Substitutions in an Antibody Fv Directed at a DUF3572 Family Protein

The surface covered by this antibody Fv was largely helical, with a stretch of nonpolar side chains beside a short acidic loop. It belonged to a DUF3572 family protein from a Rhodospirillaceae bacterium. All structures and binding effects described here were predicted by computation, and none was measured.

Target: MKLARDRAEVLALQALAFIASDEDLLPRFLALTGMDVDGLRTAAGETGTLIAVMDFIMFDDTLVGRFAEFASLEPDVAGQIRFALAGPEVDPV

Starting Fv: VH: QVQLVQSGAEVKKPGSSVKVSCKASGGLFSLQLISWVRQAPGQGLEWMGGILQTLGSANYAQKFQGRVTITADESTSTAYMELSSLRSEDTAVYYCARLMRKRKGLTFDVWGKGTTVTVSS VL: QSVLTQPPSVSAAPGQKVTISCSGSSSNIGRNSVSWYQQLPGTAPKLLIYDDDERPSGIPDRFSGSKSGTSATLGITGLQTGDEADYYCGTTSASPNPKAVFGGGTKLTVL

The predicted pose of the binder on its target:
């Protein structure tokens, strides 16, 4: 089932909360993206930030599973979120 | 350097309600878990409930279910706890605290200074 | 009536050692990490130990924690009069709906 863009943004914000409430993940994400806390707070709703969040999680199967548990989702939803967020140029098939 | 700044002391009559605020500064308020813990005079700490605004839901201790409402306002980085049908035994200091995941689990790593609520007639 | 049981008080002289126990069950201490909080008189609680045995920055190494099965212990060596406080153990269940429980607290007196 194709995930709606609005729903994907809500779920990606939950993925950001999963990272931000973790002492180890938050500094790793900030370092990877070159952000500081104030920068992340300002940019949290931007599509580019949410894509970076999903890429960070999907790099590690363990994080995919932990995020899914955190948000009460099936593990395959993370990929659907990432795909829906990237849709501006090409819709997934 | 996250700080939690709480509203001032309240004096209330039995049967009324109180709403305490907790403003976060320097942090990722809507993305982090905020809980409420109370302490009656001479008593221990008692968890009341908490909220993560991006999940859109609050979680409550069974003892307070039906009397407590925890909400958050992202635009002001403020969490609220409202306790209704107040009784004298609700006289306590009410703390907000941030719950953060460490390597093995969750812990309250930042605490507000507390808000004293006195219920007397 | 606390879910986690602590002695109501402990005491010792300056320079001595005390331990404070925290007894729970498989549903709390047995599956979740233990934290300890220090509450100095008239102040808010402060995180003292997390993850069973880790110290936050600024907490001296004379404070230690341990956990075995469904019990946890806070150790304090080299007691100072400034250590007089209430000490609470606590556990928190997993997200997204975490639930926290605390011990009844232990008053430490340094005589």
């Amino acid at each position: 089932m194709k995930l709606a863009r609005d729903r994907a943004e809500v779920l990606a914000l939950q993925a950001l909360a999963f990272i931000a409430s973790d002492e180890d993940l938050l500094p790793r994400f900030l370092a990877l993206t070159g952000m500081d806390v104030d920068g992340l707070r300002t940019a949290a709703g931007e599509t580019g930030t949410l894509i970076a969040v999903m890429d960070f999680i999907m790099f590690d199967d363990t994080l995919v599973g932990r995020f899914a548990e955190f948000a009460s989702l099936e593990p395959d939803v993370a990929g659907q979120i990432r795909f829906a967020l990237a849709g501006p140029e090409v819709d997934p098939v | 350097q996250v700080q939690l700044v709480q509203s001032g002391a309240e004096v209330k009559k039995p049967g009324s309600s109180v709403k305490v605020s907790c403003k976060a500064s320097g942090g990722l308020f809507s993305l982090q878990l905020i809980s409420w813990v109370r302490q009656a005079p001479g008593q221990g700490l008692e968890w009341m409930g908490g909220i993560l605004q991006t999940l859109g839901s609050a979680n409550y201790a069974q003892k307070f279910q039906g009397r407590v409402t925890i909400t958050a306002d992202e635009s002001t980085s403020t969490a609220y706890m409202e306790l209704s049908s107040l009784r004298s035994e609700d006289t306590a200091v009410y703390y907000c605290a941030r719950l953060m995941r460490k390597r093995k689990g969750l812990t309250f790593d930042v605490w507000g200074k507390g808000t004293t609520v006195t219920v007397s007639s | 009536q606390s879910v986690l049981t602590q002695p109501p008080s402990v005491s010792a002289a300056p320079g001595q050692k005390v331990t404070i126990s925290c007894s729970g069950s498989s549903s709390n201490i047995g599956r979740n990490s233990v934290s300890w909080y220090q509450q100095l008189p008239g102040t808010a609680p402060k995180l003292l130990i997390y993850d069973d045995d880790e110290r936050p920055s600024g907490i001296p190494d004379r404070f230690s924690g341990s956990k075995s099965g469904t019990s946890a212990t806070l150790g304090i060596t080299g007691l100072q009069t400034g250590d007089e406080a209430d000490y609470y153990c606590g556990t928190t269940s997993a997200s997204p709906n975490p639930k926290a429980v605390f011990g009844g607290g232990t008053k430490l007196t340094v005589l």

Residues were numbered sequentially along each chain, without an antibody numbering scheme. In the starting model, heavy-chain Leu28, Leu31, Leu52 and Leu55 lay against the target helices, CDR-H3 met target Ser21, Asp22 and Glu23, and light-chain CDR-L3 reached target Phe70. Each mutant was compared with the parent sequence, meaning the best design up to that point.

Changing heavy-chain Gly27 to Arg and Leu28 to Ile decreased predicted affinity. In CDR-H1 of the parent, Gly27 grazed target Arg41, while Leu28 nestled among target Leu26, Val37, Leu40 and Arg41. The mutant could not be placed reliably on the target. Repulsion between the arginines or a poor fit of the β-branched isoleucine may have contributed, and neither substitution was kept.

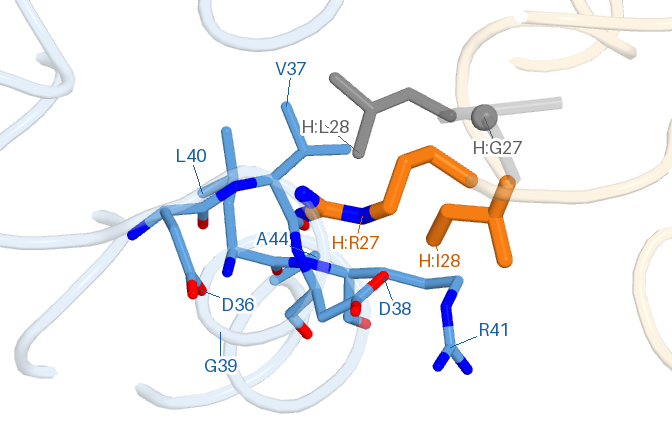
Heavy-chain Gly27 to Arg and Leu28 to Ile on the parent's pose near target Val37, Leu40 and Arg41, with old side chains gray, new ones orange and target residues blue. Only one of the repeated predictions is pictured each time, with dashes for its possible hydrogen bonds; the text follows the consensus of the predictions, so the two can differ.

Heavy-chain Leu52 to Ile with Arg101 to Ile was computed to be strongly unfavorable. Leu52 in CDR-H2 had rested on target Ala17. Arg101 in CDR-H3 had lain against target Asp22 and formed main-chain hydrogen bonds with target Ser21 and Glu23, despite the nearby positive charge of target Arg66. No dependable model of the mutant complex emerged, so the loss could not be traced to either site.

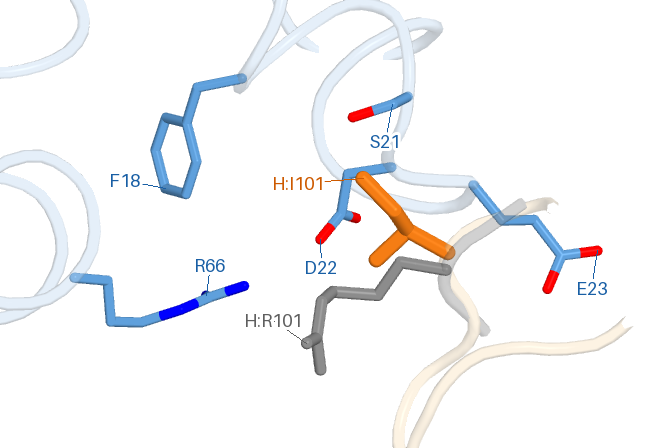
Heavy-chain Arg101 to Ile, overlaid on the parent's pose beside target Ser21, Asp22 and Glu23.

The calculation also strongly disfavored heavy-chain Leu55 to Ile with Arg101 to Pro. Leu55 in CDR-H2 had contacted target Gln14, but the mutant's binding mode was uncertain. Proline lacks an amide hydrogen and restricts the backbone, so it plausibly interfered with the main-chain pairing at position 101.

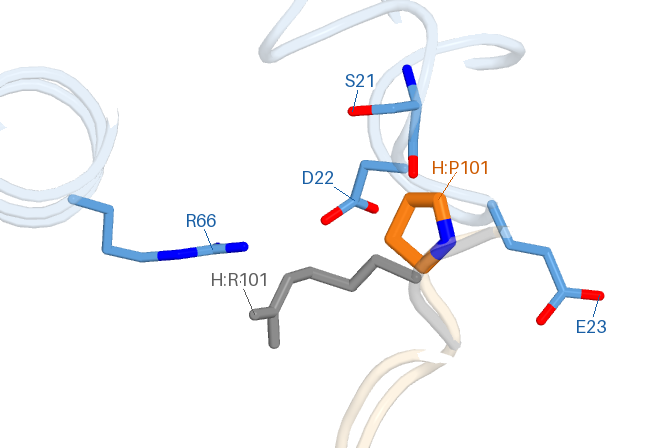
Heavy-chain Arg101 to Pro, superimposed on the parent's pose near target Ser21, Asp22 and Glu23.

Heavy-chain Gln53 to Ser and Gly105 to Gln together were predicted to boost binding. Neither position, in CDR-H2 and CDR-H3 respectively, touched the target consistently before or after. Elsewhere, heavy-chain Thr54 gained contact with target Leu13, and heavy-chain Arg101 settled against target Phe18 and hydrogen-bonded to its backbone. This suggested an indirect effect on loop shape, and the mutant became the parent sequence.

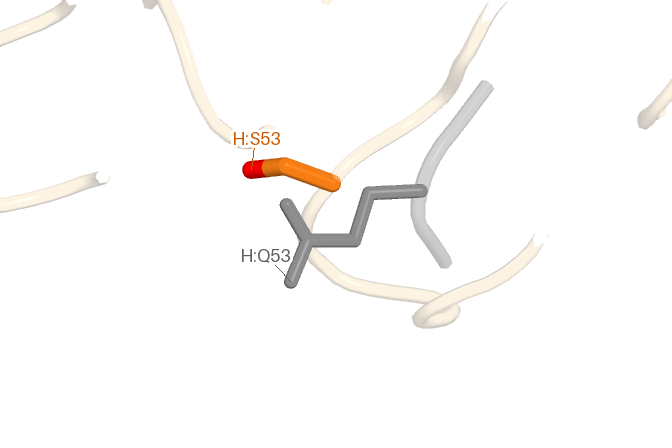
Heavy-chain Gln53 to Ser, with no target residue close enough to be drawn.

Predicted affinity increased with heavy-chain Arg103 to Ser and light-chain Ser93 to Thr. Arg103 in CDR-H3 had brushed target Asp22, Glu23, Asp24 and Arg66, and serine kept these marginal contacts except the one with Asp24. Light-chain position 93 in CDR-L3 had no lasting contact in either form. The contacts offered no clear explanation for the gain. Both substitutions were carried forward.

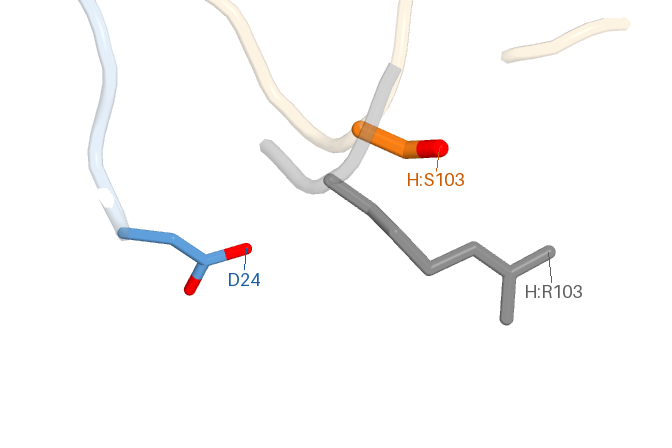
Heavy-chain Arg103 to Ser near target Asp24.

A mutant combining heavy-chain Ser103 to Gly and Leu106 to Arg was predicted to diminish binding greatly. Position 103 lost its faint contacts, and position 106, also in CDR-H3, exchanged a glancing contact with target Ser21 for one with target Phe70. Heavy-chain Arg101 lost both its packing and its hydrogen bond with target Phe18, suggesting that the disturbance had spread along the loop.

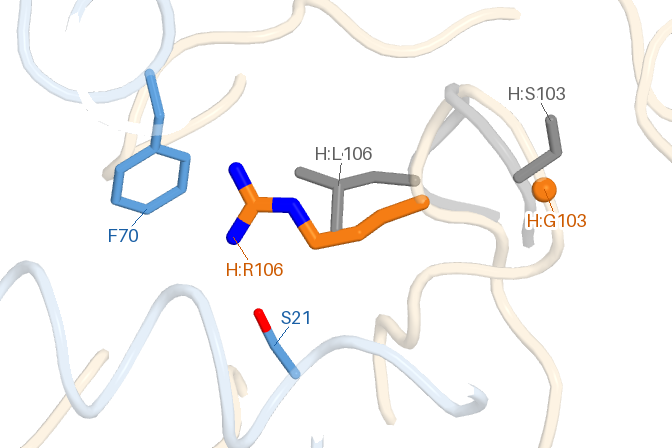
Heavy-chain Ser103 to Gly and Leu106 to Arg with target Ser21 and Phe70.

Heavy-chain Met100 to Tyr with Arg101 to Gly was computed to be highly unfavorable. Met100 had lain against target Ser21 and Asp22, and Arg101 by now also formed a salt bridge with that aspartate. The mutant had no trustworthy bound structure. Glycine removed the charged side chain, while tyrosine put a rigid ring in place of a flexible one, and either could have unsettled CDR-H3.

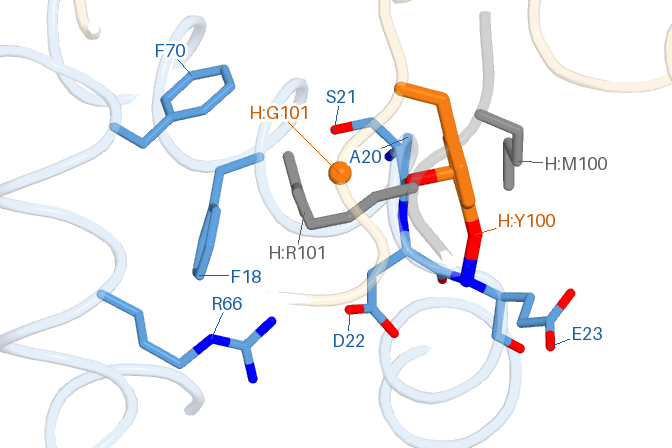
Heavy-chain Met100 to Tyr and Arg101 to Gly beside target Phe18, Ser21, Asp22 and Glu23.

The single substitution of light-chain Pro96 to Leu was favored by the calculation. Proline in CDR-L3 had rested on target Phe70 alone. Leucine kept that contact, reached target Gln14 and Ala71, and formed a main-chain hydrogen bond with Phe70. A longer nonpolar side chain and a newly available backbone amide probably both suited this site. Leu96 entered the parent sequence.

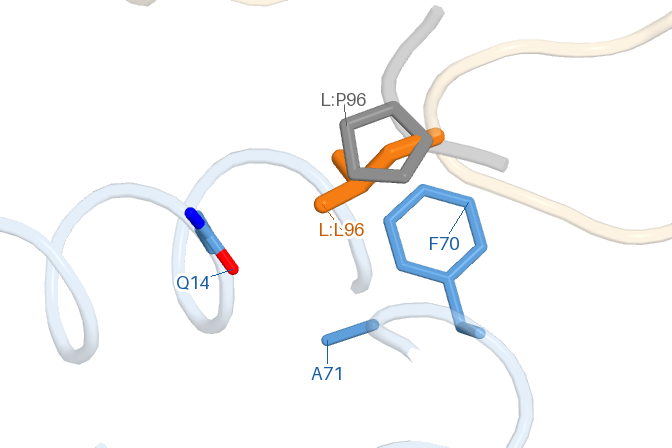
Light-chain Pro96 to Leu with target Gln14, Phe70 and Ala71.

With heavy-chain Arg101 to Lys and Ser103 to Leu, predicted affinity decreased. Lysine preserved the main-chain pairing and the salt bridge to target Asp22 but lost both interactions with target Phe18. Leu103 made no stable contact, and heavy-chain Asp109 came close to the like-charged target Glu23. Positive charge alone seemed an incomplete replacement for arginine's flat, hydrogen-bonding guanidinium group, although Leu103 may have shared in the loss.

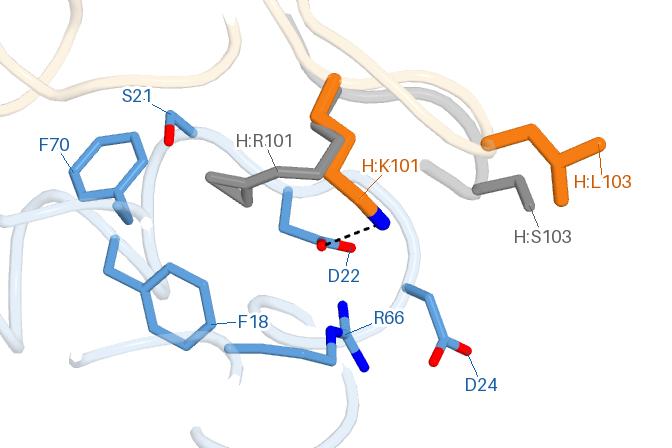
Heavy-chain Arg101 to Lys and Ser103 to Leu near target Phe18, Asp22 and Arg66.

Light-chain Ser95 to Glu left predicted affinity essentially unchanged. This CDR-L3 serine now only skimmed target Phe70, and glutamate made similarly slight contact with target Glu69, Phe70 and Ser72. The position appeared too peripheral for the added charge to matter, and serine was retained.

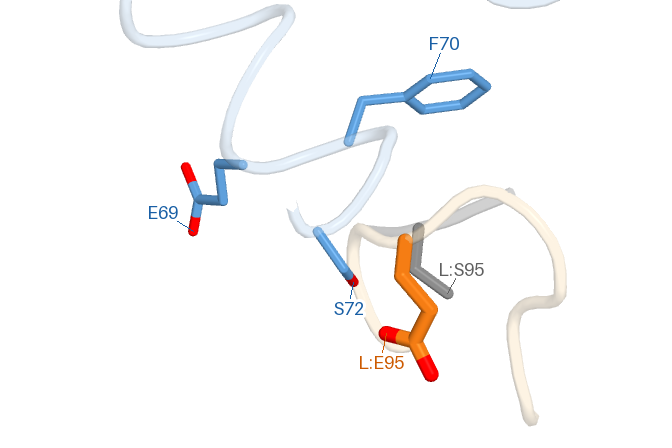
Light-chain Ser95 to Glu beside target Glu69, Phe70 and Ser72.

Heavy-chain Arg101 to Val, made alone, was strongly disfavored by the calculation. No reliable complex was obtained, but the effect could now be assigned to this one position. A short, uncharged valine could supply neither the salt bridge to target Asp22 nor a side-chain hydrogen bond to target Phe18, which probably explained much of the loss.

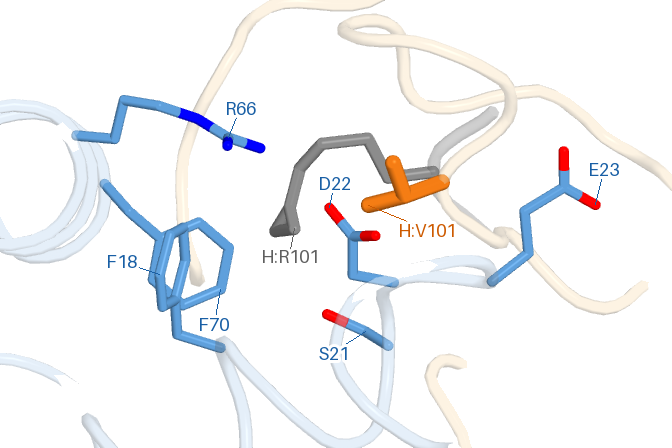
Heavy-chain Arg101 to Val, overlaid on the parent's pose near target Phe18, Asp22 and Arg66.

The pair of heavy-chain Leu31 to Ile and Leu52 to Met was predicted to diminish binding. Position 31 in CDR-H1 still contacted target Leu16 and Ala20, position 52 still met target Ala17, and heavy-chain Leu28 even gained contact with target Leu40. The contacts therefore did not explain the result, though leucine may have fitted one or both sites more closely.

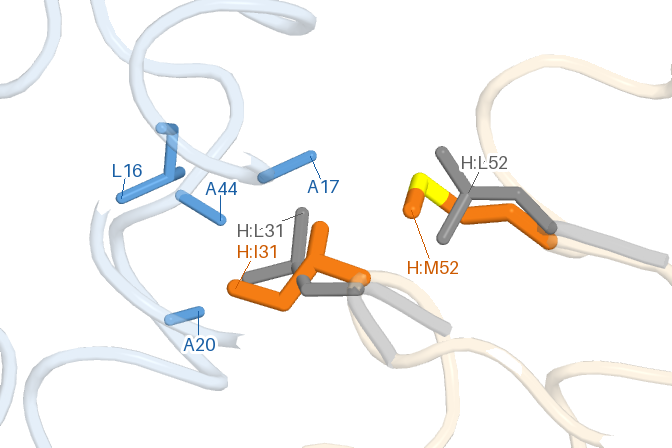
Heavy-chain Leu31 to Ile and Leu52 to Met with target Leu16, Ala17 and Ala20.

Heavy-chain Thr54 to Lys with Gly56 to Asp was computed to be favorable. Lysine touched target Leu13 more lightly than threonine had, and position 56 had no persistent contact in either form. No new interaction with the target accounted for the gain, which may have arisen within CDR-H2 itself. Both substitutions joined the parent sequence.

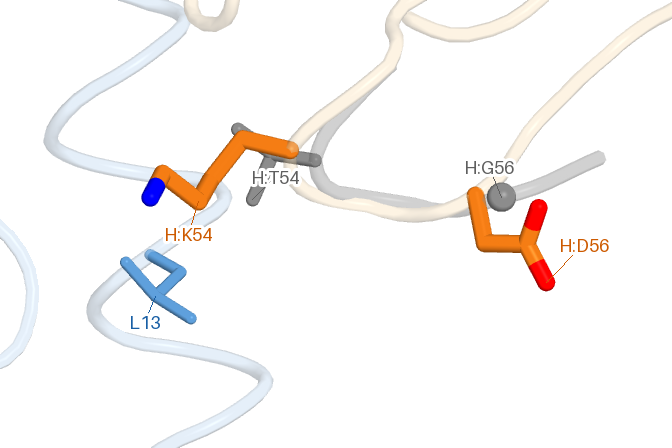
Heavy-chain Thr54 to Lys and Gly56 to Asp near target Leu13.

When heavy-chain Arg101 to Ile was combined with light-chain Ser95 to Val, predicted affinity decreased sharply. The mutant's placement on the target was unresolved. Because light-chain Ser95 only grazed target Phe70 and had tolerated glutamate, the likelier cause was loss of the arginine's hold on target Phe18 and Asp22.

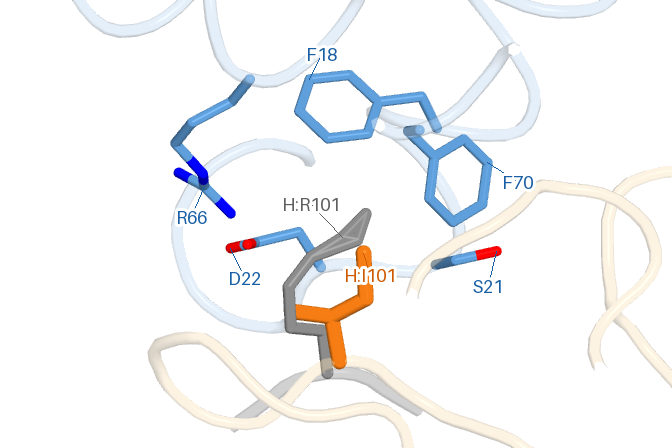
Heavy-chain Arg101 to Ile beside target Phe18, Ser21 and Asp22.

On its own, heavy-chain Ser103 to Gly was computed to be roughly neutral and was not adopted. Faint contacts with target Asp22 and Arg66 remained, while that with target Asp24 disappeared. This pointed to heavy-chain Leu106 to Arg as the damaging member of the earlier pair, although the parent sequence had since changed.

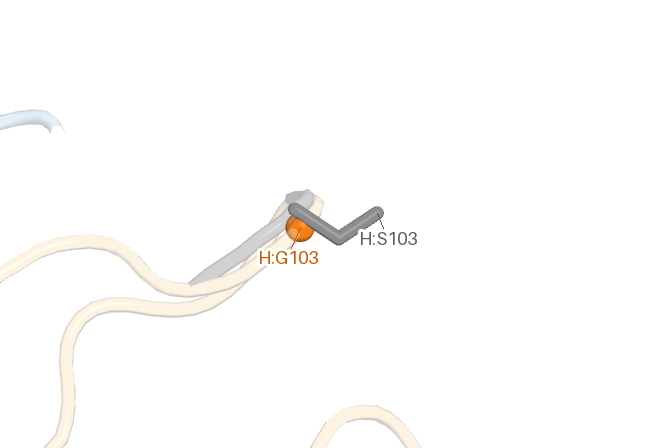
Heavy-chain Ser103 to Gly, with no target residue near enough to appear.

Heavy-chain Leu106 to Arg with light-chain Leu96 to Pro was predicted to diminish binding severely. Leu106 had made only slight contact with target Ser21, whereas Leu96 had lain against target Gln14 and Phe70 and hydrogen-bonded to the latter's backbone. The mutant yielded no convincing bound model. Restoring proline presumably surrendered the earlier gain, and the arginine may again have disturbed CDR-H3.

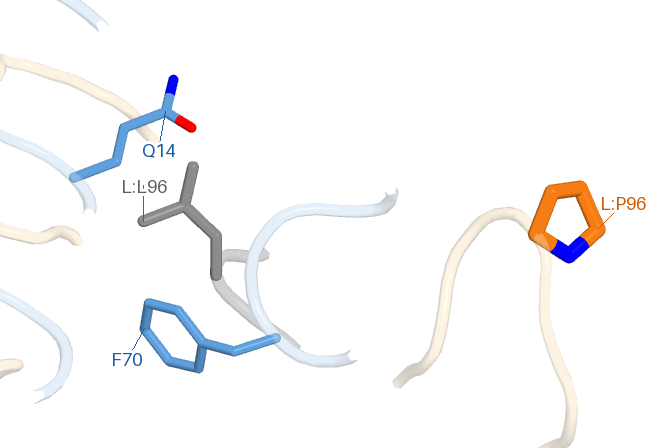
Light-chain Leu96 to Pro, superimposed on the parent's pose with target Gln14 and Phe70.

Heavy-chain Leu33 to Pro with Leu106 to Arg was strongly disfavored by the calculation. Position 33 in CDR-H1 had no regular target contact before or after. The Fv shifted, and Arg106 formed a salt bridge with target Glu89, outside the original site. Meanwhile, heavy-chain Leu52 left target Ala17, heavy-chain Met100 left target Glu23, and heavy-chain Arg101 lost its hydrogen bond to target Phe18. The new ion pair apparently could not offset these losses.

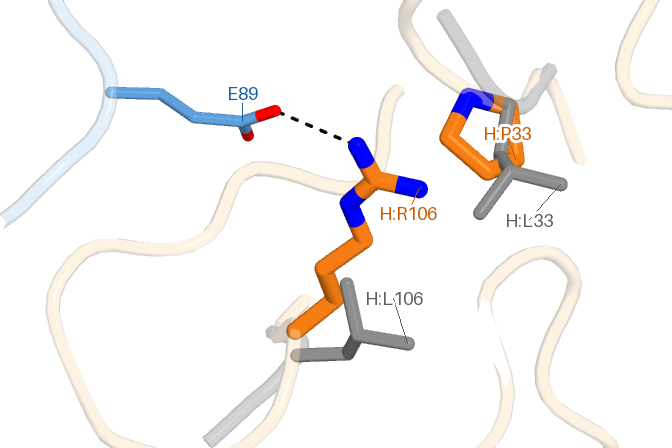
Heavy-chain Leu33 to Pro and Leu106 to Arg with target Glu89, the parent overlaid on the mutant's pose.

The best design overall carried heavy-chain Gln53 to Ser, Thr54 to Lys, Gly56 to Asp, Arg103 to Ser and Gly105 to Gln, with light-chain Ser93 to Thr and Pro96 to Leu. It was computed to be far more favorable than the starting Fv, and its interface was modelled with confidence.

Final Fv: VH: QVQLVQSGAEVKKPGSSVKVSCKASGGLFSLQLISWVRQAPGQGLEWMGGILSKLDSANYAQKFQGRVTITADESTSTAYMELSSLRSEDTAVYYCARLMRKSKQLTFDVWGKGTTVTVSS VL: QSVLTQPPSVSAAPGQKVTISCSGSSSNIGRNSVSWYQQLPGTAPKLLIYDDDERPSGIPDRFSGSKSGTSATLGITGLQTGDEADYYCGTTTASLNPKAVFGGGTKLTVL

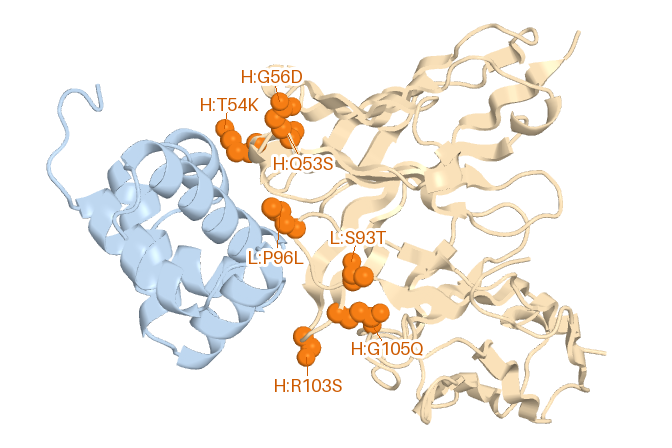
The final complex, with the target pale blue, the Fv pale orange and side chains that differ from the start as orange spheres.

Against this target, the predictions most clearly favored arginine at heavy-chain position 101, where it paired with the backbone of target Ser21 and Glu23, formed a salt bridge with Asp22 and engaged Phe18. It was flanked by heavy-chain Met100, which lay along the acidic loop, and Lys102, which paired with target Glu23. Heavy-chain leucines at 28, 31, 52 and 55 covered the helices, supported by hydrogen bonds from heavy-chain Gly27 to target Arg41 and from heavy-chain Gln32 to target Ala20. At light-chain position 96, the predictions favored leucine, with a nonpolar side chain and a free amide to offer target Phe70.

The calculation disfavored every mutant that replaced heavy-chain Arg101, put arginine at heavy-chain 106 or exchanged the helix-facing leucines, although the last two kinds of change were tested only in combinations. Heavy-chain 103 and light-chain 95 tolerated some variation, and most predicted gains came from loop positions with little direct contact while the central interactions stayed intact.